The target is an insulinase family protein from Candidatus Lokiarchaeota archaeon, possibly a single domain of it.

Target sequence: MPEGLLLLHFNNRSGIEILDKHPKEIASRISKKTLLQVYNMHQYSRQEGTAWLNLESINFISYYSGPSSNYFVVLILNILEDPEDFEKEIEVIAQKVLNNLDSGQENGYLPIAALRELELA

Starting binder: HLKYFFEIRSRLAPYYGEGEPDEIKKMYLIVMVDKNGKLLELKMASFNYDKVLAMANKFREKHIKENQ

Modelled complex:
């Protein structure tokens, strides 16, 4: 099962920000420098889309909202999990997250139903 | 006849190894391009060339099979 789900935002003044996360402890296991690699990867294309980032012991699958808004919905996978298996699901989740951002959601942007489908809640 | 292709590209990027000093390394990327080389999609990145090559070959094989 995936290790965590993150909502990130890049701000030119403050850099990478974690806007929402589950489980709450995931931020202590992954540094912001590591999360900046997700940002760096997407800057190659600078367009909306989903891409995979492989690092030494961890895989990410990340949906990027594009350069006008700079949001990232990132699923954290262990090395045994194949990002391809989650790609369609993460794209659906990302649209729900972006809708929550637009609506001004108060209790977090990560939908509980999505967390349950990923076995994170 | 295939309408798009997978290429391996590279760029220099910061690398943050655990317990290591920050450094600049080559990041390898799999991109999907049209027949003219125009970037259509970014698919994957890693600092490990062997993993990128293996995955690019998997993308290419799957694409060929799906178009036969």
């Amino acid at each position: 099962m995936p290790e965590g789900l993150l909502l990130l935002h890049f701000n030119n003044r403050s850099g990478i920000e974690i806007l929402d996360k589950h489980p709450k402890e995931i931020a202590s296991r992954i540094s912001k420098k590591t999360l900046l690699q997700v940002y760096n990867m997407h800057q190659y294309s600078r367009q909306e889309g989903t891409a995979w980032l492989n690092l030494e012991s961890i895989n990410f699958i990340s949906y990027y909202s594009g350069p006008s808004s700079n949001y990232f919905v990132v699923l954290i996978l262990n090395i045994l999990e194949d990002p391809e298996d989650f790609e369609k699901e993460i794209e659906v989740i990302a649209q729900k997250v972006l809708n929550n951002l637009d609506s001004g959601q108060e209790n977090g942007y990560l939908p509980i139903a999505a967390l349950r489908e990923l076995e994170l809640a | 006849h295939l309408k798009y292709f997978f290429e391996i590209r590279s760029r220099l990027a910061p690398y943050y190894g655990e317990g290591e000093p920050d450094e600049i390394k080559k990041m390898y990327l799999i991109v999907m391009v049209d027949k003219n080389g125009k970037l259509l999609e970014l698919k994957m990145a890693s600092f490990n060339y062997d993993k990128v090559l293996a995955m690019a070959n998997k993308f290419r094989e799957k694409h060929i099979k799906e178009n036969q």

All structures and binding outcomes here are computed predictions, and none comes from an assay.

The first mutant changes the binder's Tyr16 to Asp, Leu39 to Tyr, Glu41 to Thr and Ala45 to Val, and predicted binding is far weaker. In the starting design, Tyr16 rests on the target's Lys33 and Gln37, and Leu39 on its Tyr44 and Ser45. Ala45, in the binder's third strand, lies against target Met41 and pairs backbone to backbone with Trp52 and Asn54. Valine might crowd that spot, but the mutant has no reliable placement to check, so the starting design stays.

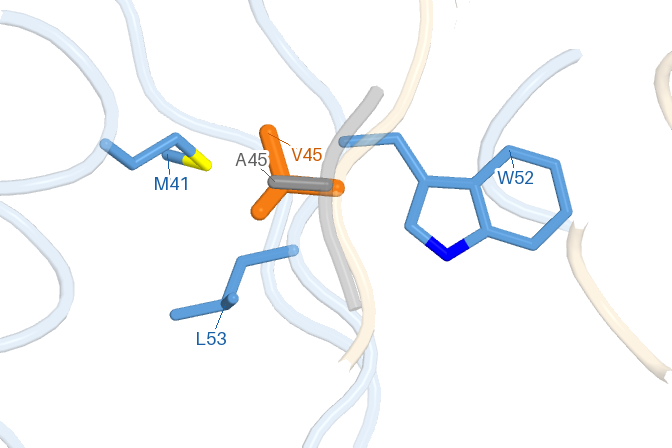
Ala45 to Val near the target's Met41, Trp52 and Leu53, with the old side chain gray, the new one orange and target residues blue. Only one of the repeated predictions is pictured each time, with dashes for its possible hydrogen bonds; the text counts only contacts that most of the models share.

Phe59 to Trp, in the binder's helix, gives a predicted gain. Phenylalanine sits against the target's Trp52, and tryptophan keeps that contact while also touching and hydrogen bonding to its Glu84. Binder Lys58 picks up a salt bridge to the same glutamate. The indole probably suits this spot because it offers both an aromatic face and an NH donor. This becomes the running best.

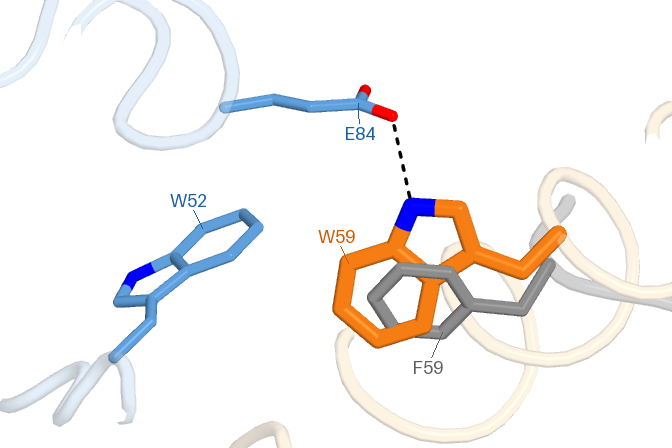
Phe59 to Trp beside the target's Trp52 and Glu84.

With Arg9 to Ala, Tyr16 to Trp, Leu40 to Thr and Glu41 to Leu, the binder ranks far worse. Ala9 still touches target Tyr44, and Trp16 adds target Leu36 to the old contacts with Lys33 and Gln37. However, position 40 gives up its backbone hydrogen bond to the target's Gln47, and the bridge from binder Lys58 to Glu84 disappears. Those losses may outweigh the added packing, though no swap can be singled out.

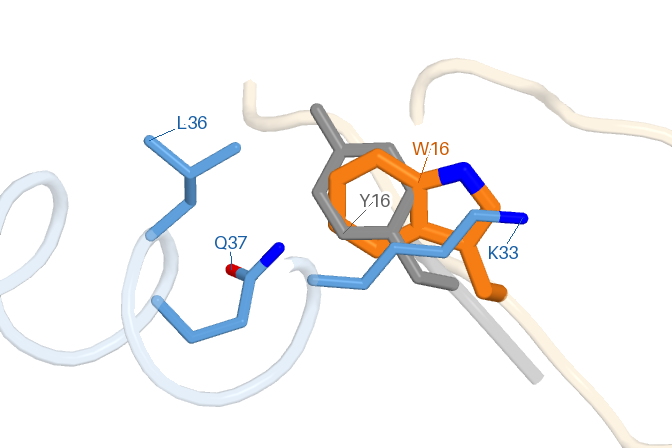
Tyr16 to Trp with the target's Lys33, Leu36 and Gln37.

Next come Tyr15 to Phe, Leu39 to Thr, Leu42 to Trp and Phe47 to Leu, which make the design much less likely to bind, by the model. In the running best, Leu39 covers the target's Tyr44, Leu42 fits against its Met41 and Ala51, and Phe47 meets its Gln37 and Leu55. The mutant settles into no convincing complex. Reshaping these hydrophobic contacts together may be too much for the fit.

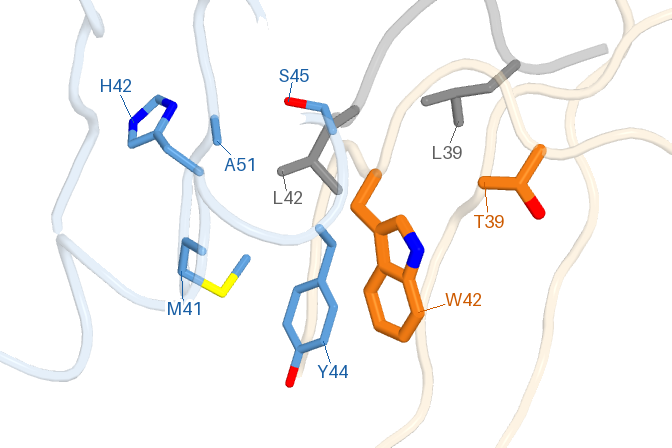
Leu42 to Trp and Leu39 to Thr near the target's Met41, His42, Tyr44, Ser45 and Ala51.

Combining Arg9 to Trp, Tyr15 to Arg, Leu39 to Thr and Ala45 to Phe brings a large predicted loss. Arg9 and Leu39 both normally lean on the target's Tyr44, and Phe45 puts a whole ring where a methyl group faced its Met41. Either disturbance could matter, but the binder's position is too uncertain to tell.

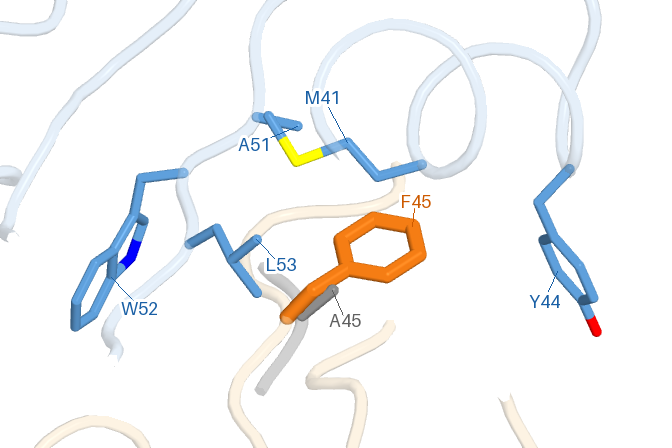
Ala45 to Phe among the target's Met41, Tyr44, Ala51, Trp52 and Leu53.

Val31 to Phe, Leu42 to Ala, Ser46 to Leu and Lys51 to Gln are together predicted to be very harmful. Before the swaps, Val31 touches target Tyr44, while Ser46 and Lys51 both contact target Asn54. Leucine cannot make the side-chain hydrogen bonds that serine offers there, and Ala42 has much less surface for the target's Met41 and Ala51. These explanations remain guesses, since no trustworthy complex emerges.

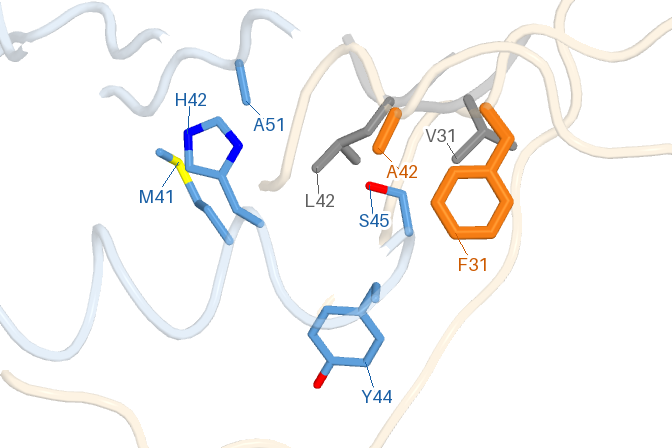
Leu42 to Ala and Val31 to Phe near the target's Met41, His42, Tyr44, Ser45 and Ala51.

Ala45 to Trp, on its own, ranks far worse. The backbone pairing with the target's Trp52 and Asn54 survives, and the new ring reaches beyond Met41 to its Gln37 and Leu53, while binder Arg9 leaves Tyr44. The extra contacts may simply reflect a bulky group wedged between the target's helix and strand. Limited room would also fit the earlier mutants carrying valine or phenylalanine here.

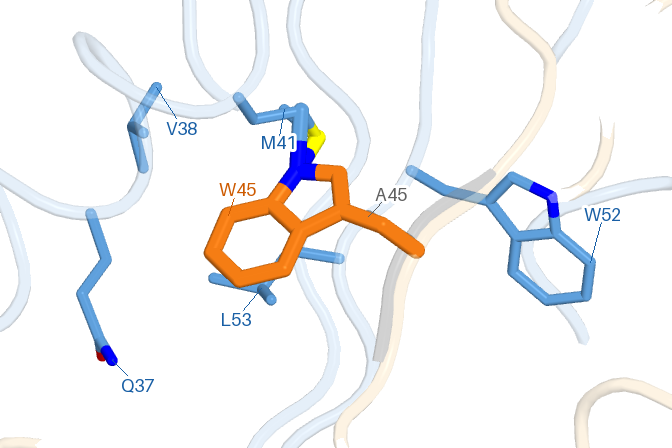
Ala45 to Trp among the target's Gln37, Val38, Met41, Trp52 and Leu53.

Leu29 to Phe, in the binder's second strand, leaves predicted binding about the same. Leucine contacts the target's Tyr44, and phenylalanine contacts both that residue and Met41. There appears to be room for a ring, but the extra reach brings no clear benefit and the swap is not kept at this point.

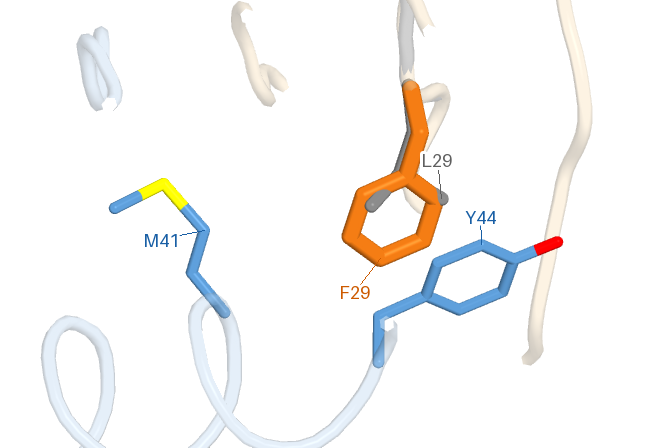
Leu29 to Phe next to the target's Met41 and Tyr44.

For Tyr16 to Phe, Gly17 to Pro, Leu29 to Phe and Glu41 to Lys, predicted binding is stronger. Glu41 only grazed target Gln47, whereas Lys41 forms a salt bridge with target Glu87. Phe16 and Phe29 keep the contacts of the residues they replace, and Pro17 may stiffen its loop without touching the target. Binder Leu40 loses its backbone hydrogen bond to Gln47. The charge reversal is a plausible contributor, but it is not isolated. All four swaps go into the new running best.

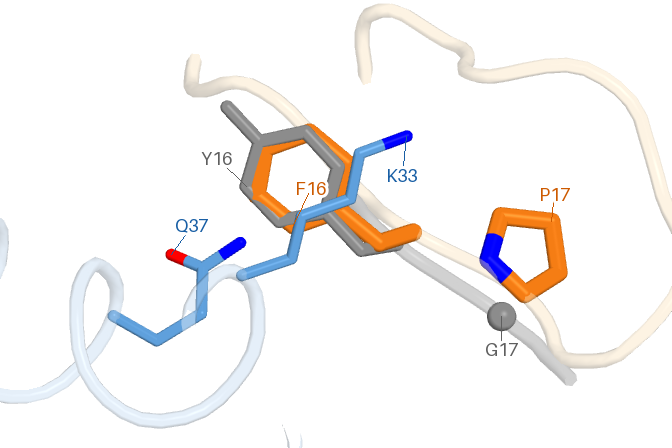
Tyr16 to Phe and Gly17 to Pro near the target's Lys33 and Gln37.

Changing Arg9 to Tyr, Tyr15 to Phe, Phe29 to His and Ala45 to Leu makes predicted binding much weaker. His29 hydrogen bonds to the target's Tyr44, but binder positions 9, 31 and 39 all come away from that ring. Phe15 lacks the hydroxyl that bonded to target Glu56. Leu45 spreads onto the target's Tyr44 and Leu53, while binder Leu42 loses Met41. Despite new contacts from binder Pro14 and Phe16, the pattern again suggests crowding at position 45, with the other swaps possibly sharing the blame.

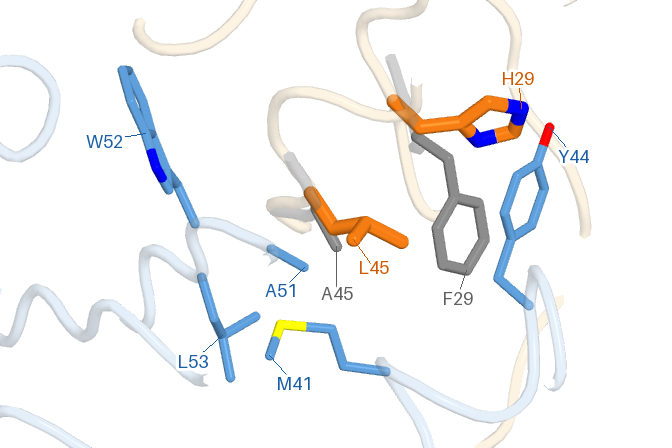
Ala45 to Leu and Phe29 to His with the target's Met41, Tyr44, Ala51, Trp52 and Leu53.

A predicted loss follows Phe16 to Lys, Leu40 to Met, Met55 to His and Trp59 to Phe. The first three keep their positions' contacts, while Phe59 holds on to target Trp52 but loses Glu84, undoing an earlier gain. Binder Pro17 and Glu18 find new hydrogen bonds, yet Pro14 loses its bond to the target's Gln37, and Arg9 and Val31 slip off its Tyr44. Removing the indole likely accounts for part of the drop.

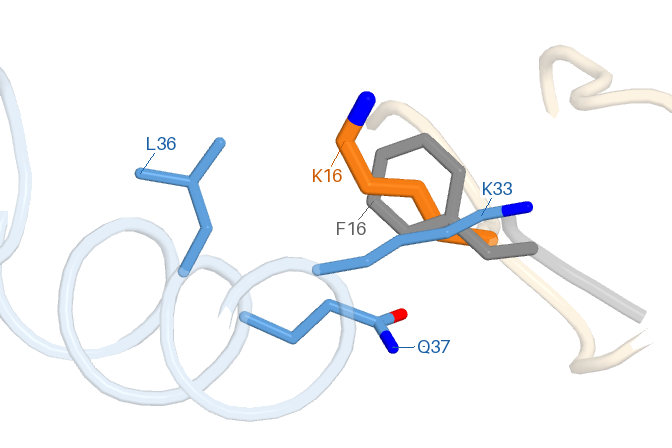
Phe16 to Lys beside the target's Lys33, Leu36 and Gln37.

Arg11 to Lys is predicted to be harmless, with no clear gain. Both side chains lie against the target's Tyr44, so a long aliphatic stem may be all this contact needs. The running best keeps its arginine.

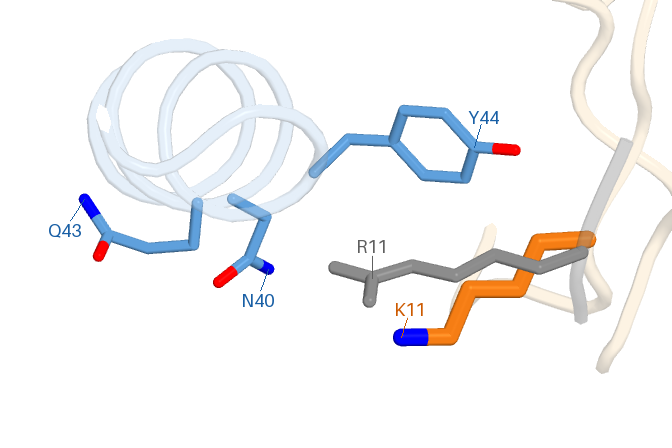
Arg11 to Lys near the target's Asn40, Gln43 and Tyr44.

The mutant with Phe47 to Ile ranks about the same. This loop residue keeps target Leu55 but no longer reaches Gln37. Binder Tyr15 and Met27 now also touch Leu55, and Lys51 hydrogen bonds to target Asn54 in place of Ser46, while binder Arg9 and Trp59 lose their packing on Tyr44 and Trp52, respectively. The changes seem to cancel, and Phe47 stays.

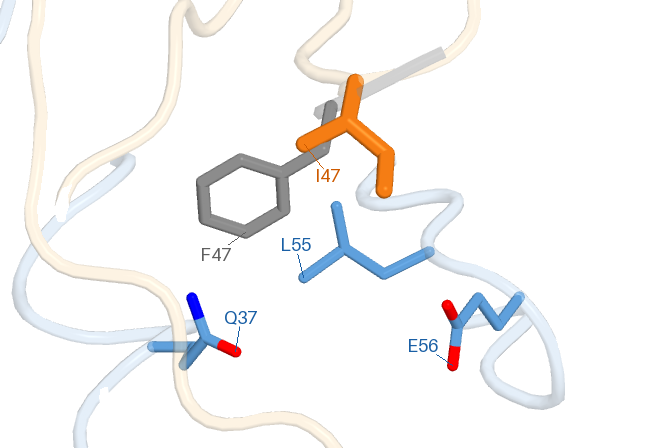
Phe47 to Ile with the target's Gln37, Leu55 and Glu56.

Predicted binding hardly moves with Lys62 to Arg. Either residue forms a salt bridge from the binder's helix to the target's Glu84, suggesting that the positive charge matters more than the group carrying it. Lysine is retained.

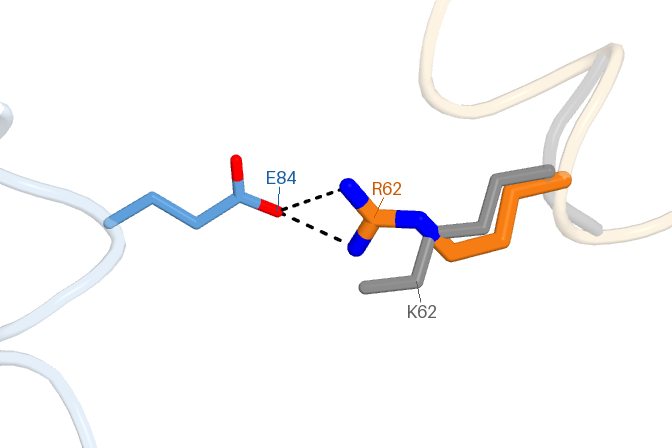
Lys62 to Arg beside the target's Glu84.

Arg9 to Glu, Pro14 to Arg, Asp22 to Ser and Phe29 to Ile leave the design less likely to bind, by the model. Glu9 adds a hydrogen bond to target Tyr44 and Ile29 stays against it, although binder Leu39 lets go. Position 14 loses its backbone hydrogen bond to the target's Gln37, and Ser22 cannot replace the aspartate's salt bridge to its Lys33. Loosening the hold on that end of the target's helix is a reasonable, unproven explanation.

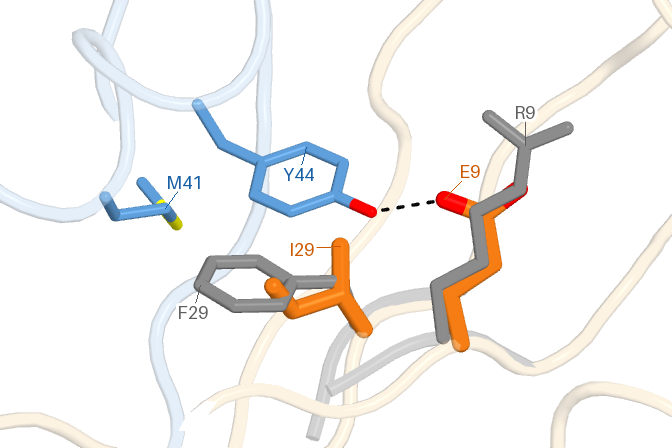
Arg9 to Glu and Phe29 to Ile near the target's Met41 and Tyr44.

Glu18 to Pro is predicted to be neutral. Neither version of this loop residue makes a lasting contact with the target, and any stiffening has no evident effect, so the swap is dropped.

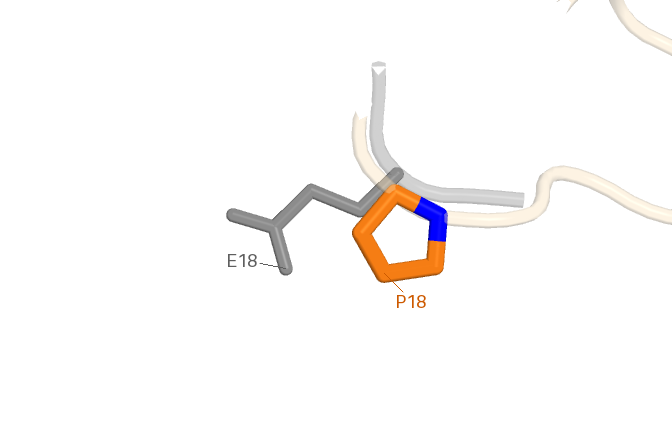
Glu18 to Pro, with no target residue close enough to be drawn.

With Leu42 to Gly, Phe47 to Met, Lys51 to Glu and Met55 to Tyr, the predicted loss is large. Glycine removes the side chain that met the target's Met41 and Ala51, and tends to destabilize a strand. The other swaps alter residues facing its Leu55, Asn54 and Trp52. No dependable arrangement is found, so their effects cannot be separated.

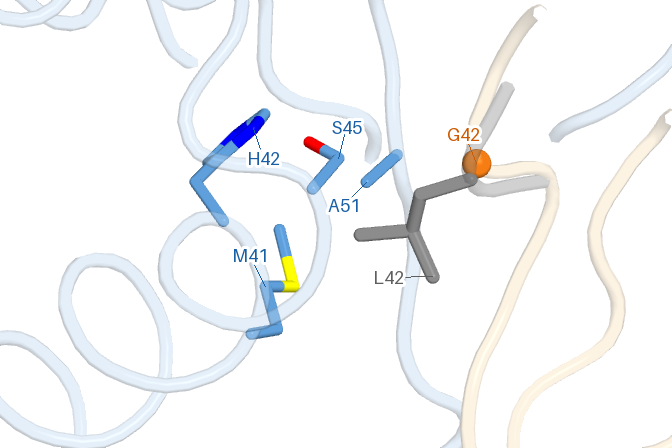
Leu42 to Gly near the target's Met41, His42, Ser45 and Ala51.

The best design overall carries Tyr16 to Phe, Gly17 to Pro, Leu29 to Phe, Glu41 to Lys and Phe59 to Trp. It ranks better than the start, and its predicted interface is confident.

Final binder: HLKYFFEIRSRLAPYFPEGEPDEIKKMYFIVMVDKNGKLLKLKMASFNYDKVLAMANKWREKHIKENQ

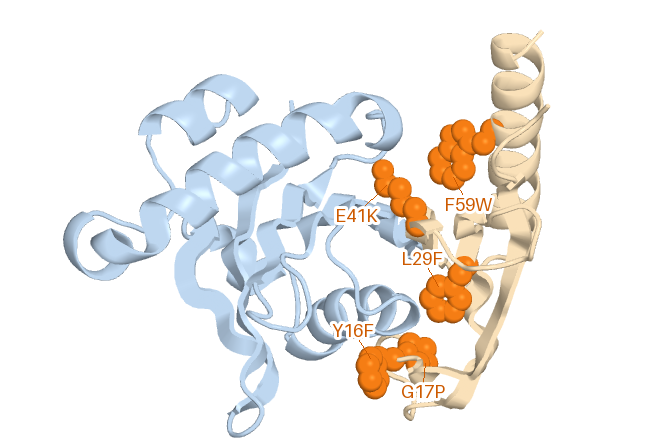
The final complex, with the target pale blue, the binder pale orange and the side chains that differ from the start as orange spheres.

For this target, the predictions favor a binder strand that pairs with the target's Trp52 and Asn54, with a small alanine at binder position 45 and serine at 46. They favor keeping Leu42 against target Met41 and Ala51, although it was only changed alongside other residues. The target's Tyr44 is covered by hydrophobic side chains at binder positions 29, 31 and 39 and the long stems at 9 and 11. Binder position 47 takes Phe or Ile against target Leu55.

Tryptophan at binder position 59 has the clearest individual support, bridging the target's Trp52 and Glu84. The preferred design also places lysines at 41 and 43 toward target Glu87, and at 58 and 62 toward Glu84. It holds the target's Lys33 and Gln37 with Asp22, Phe16 and the backbone of Pro14, and its Glu56 with Tyr15. The predictions argue against bulk at position 45 and, less directly, against reshaping Leu42 or giving up these polar anchors, even when the replacement touches more of the target.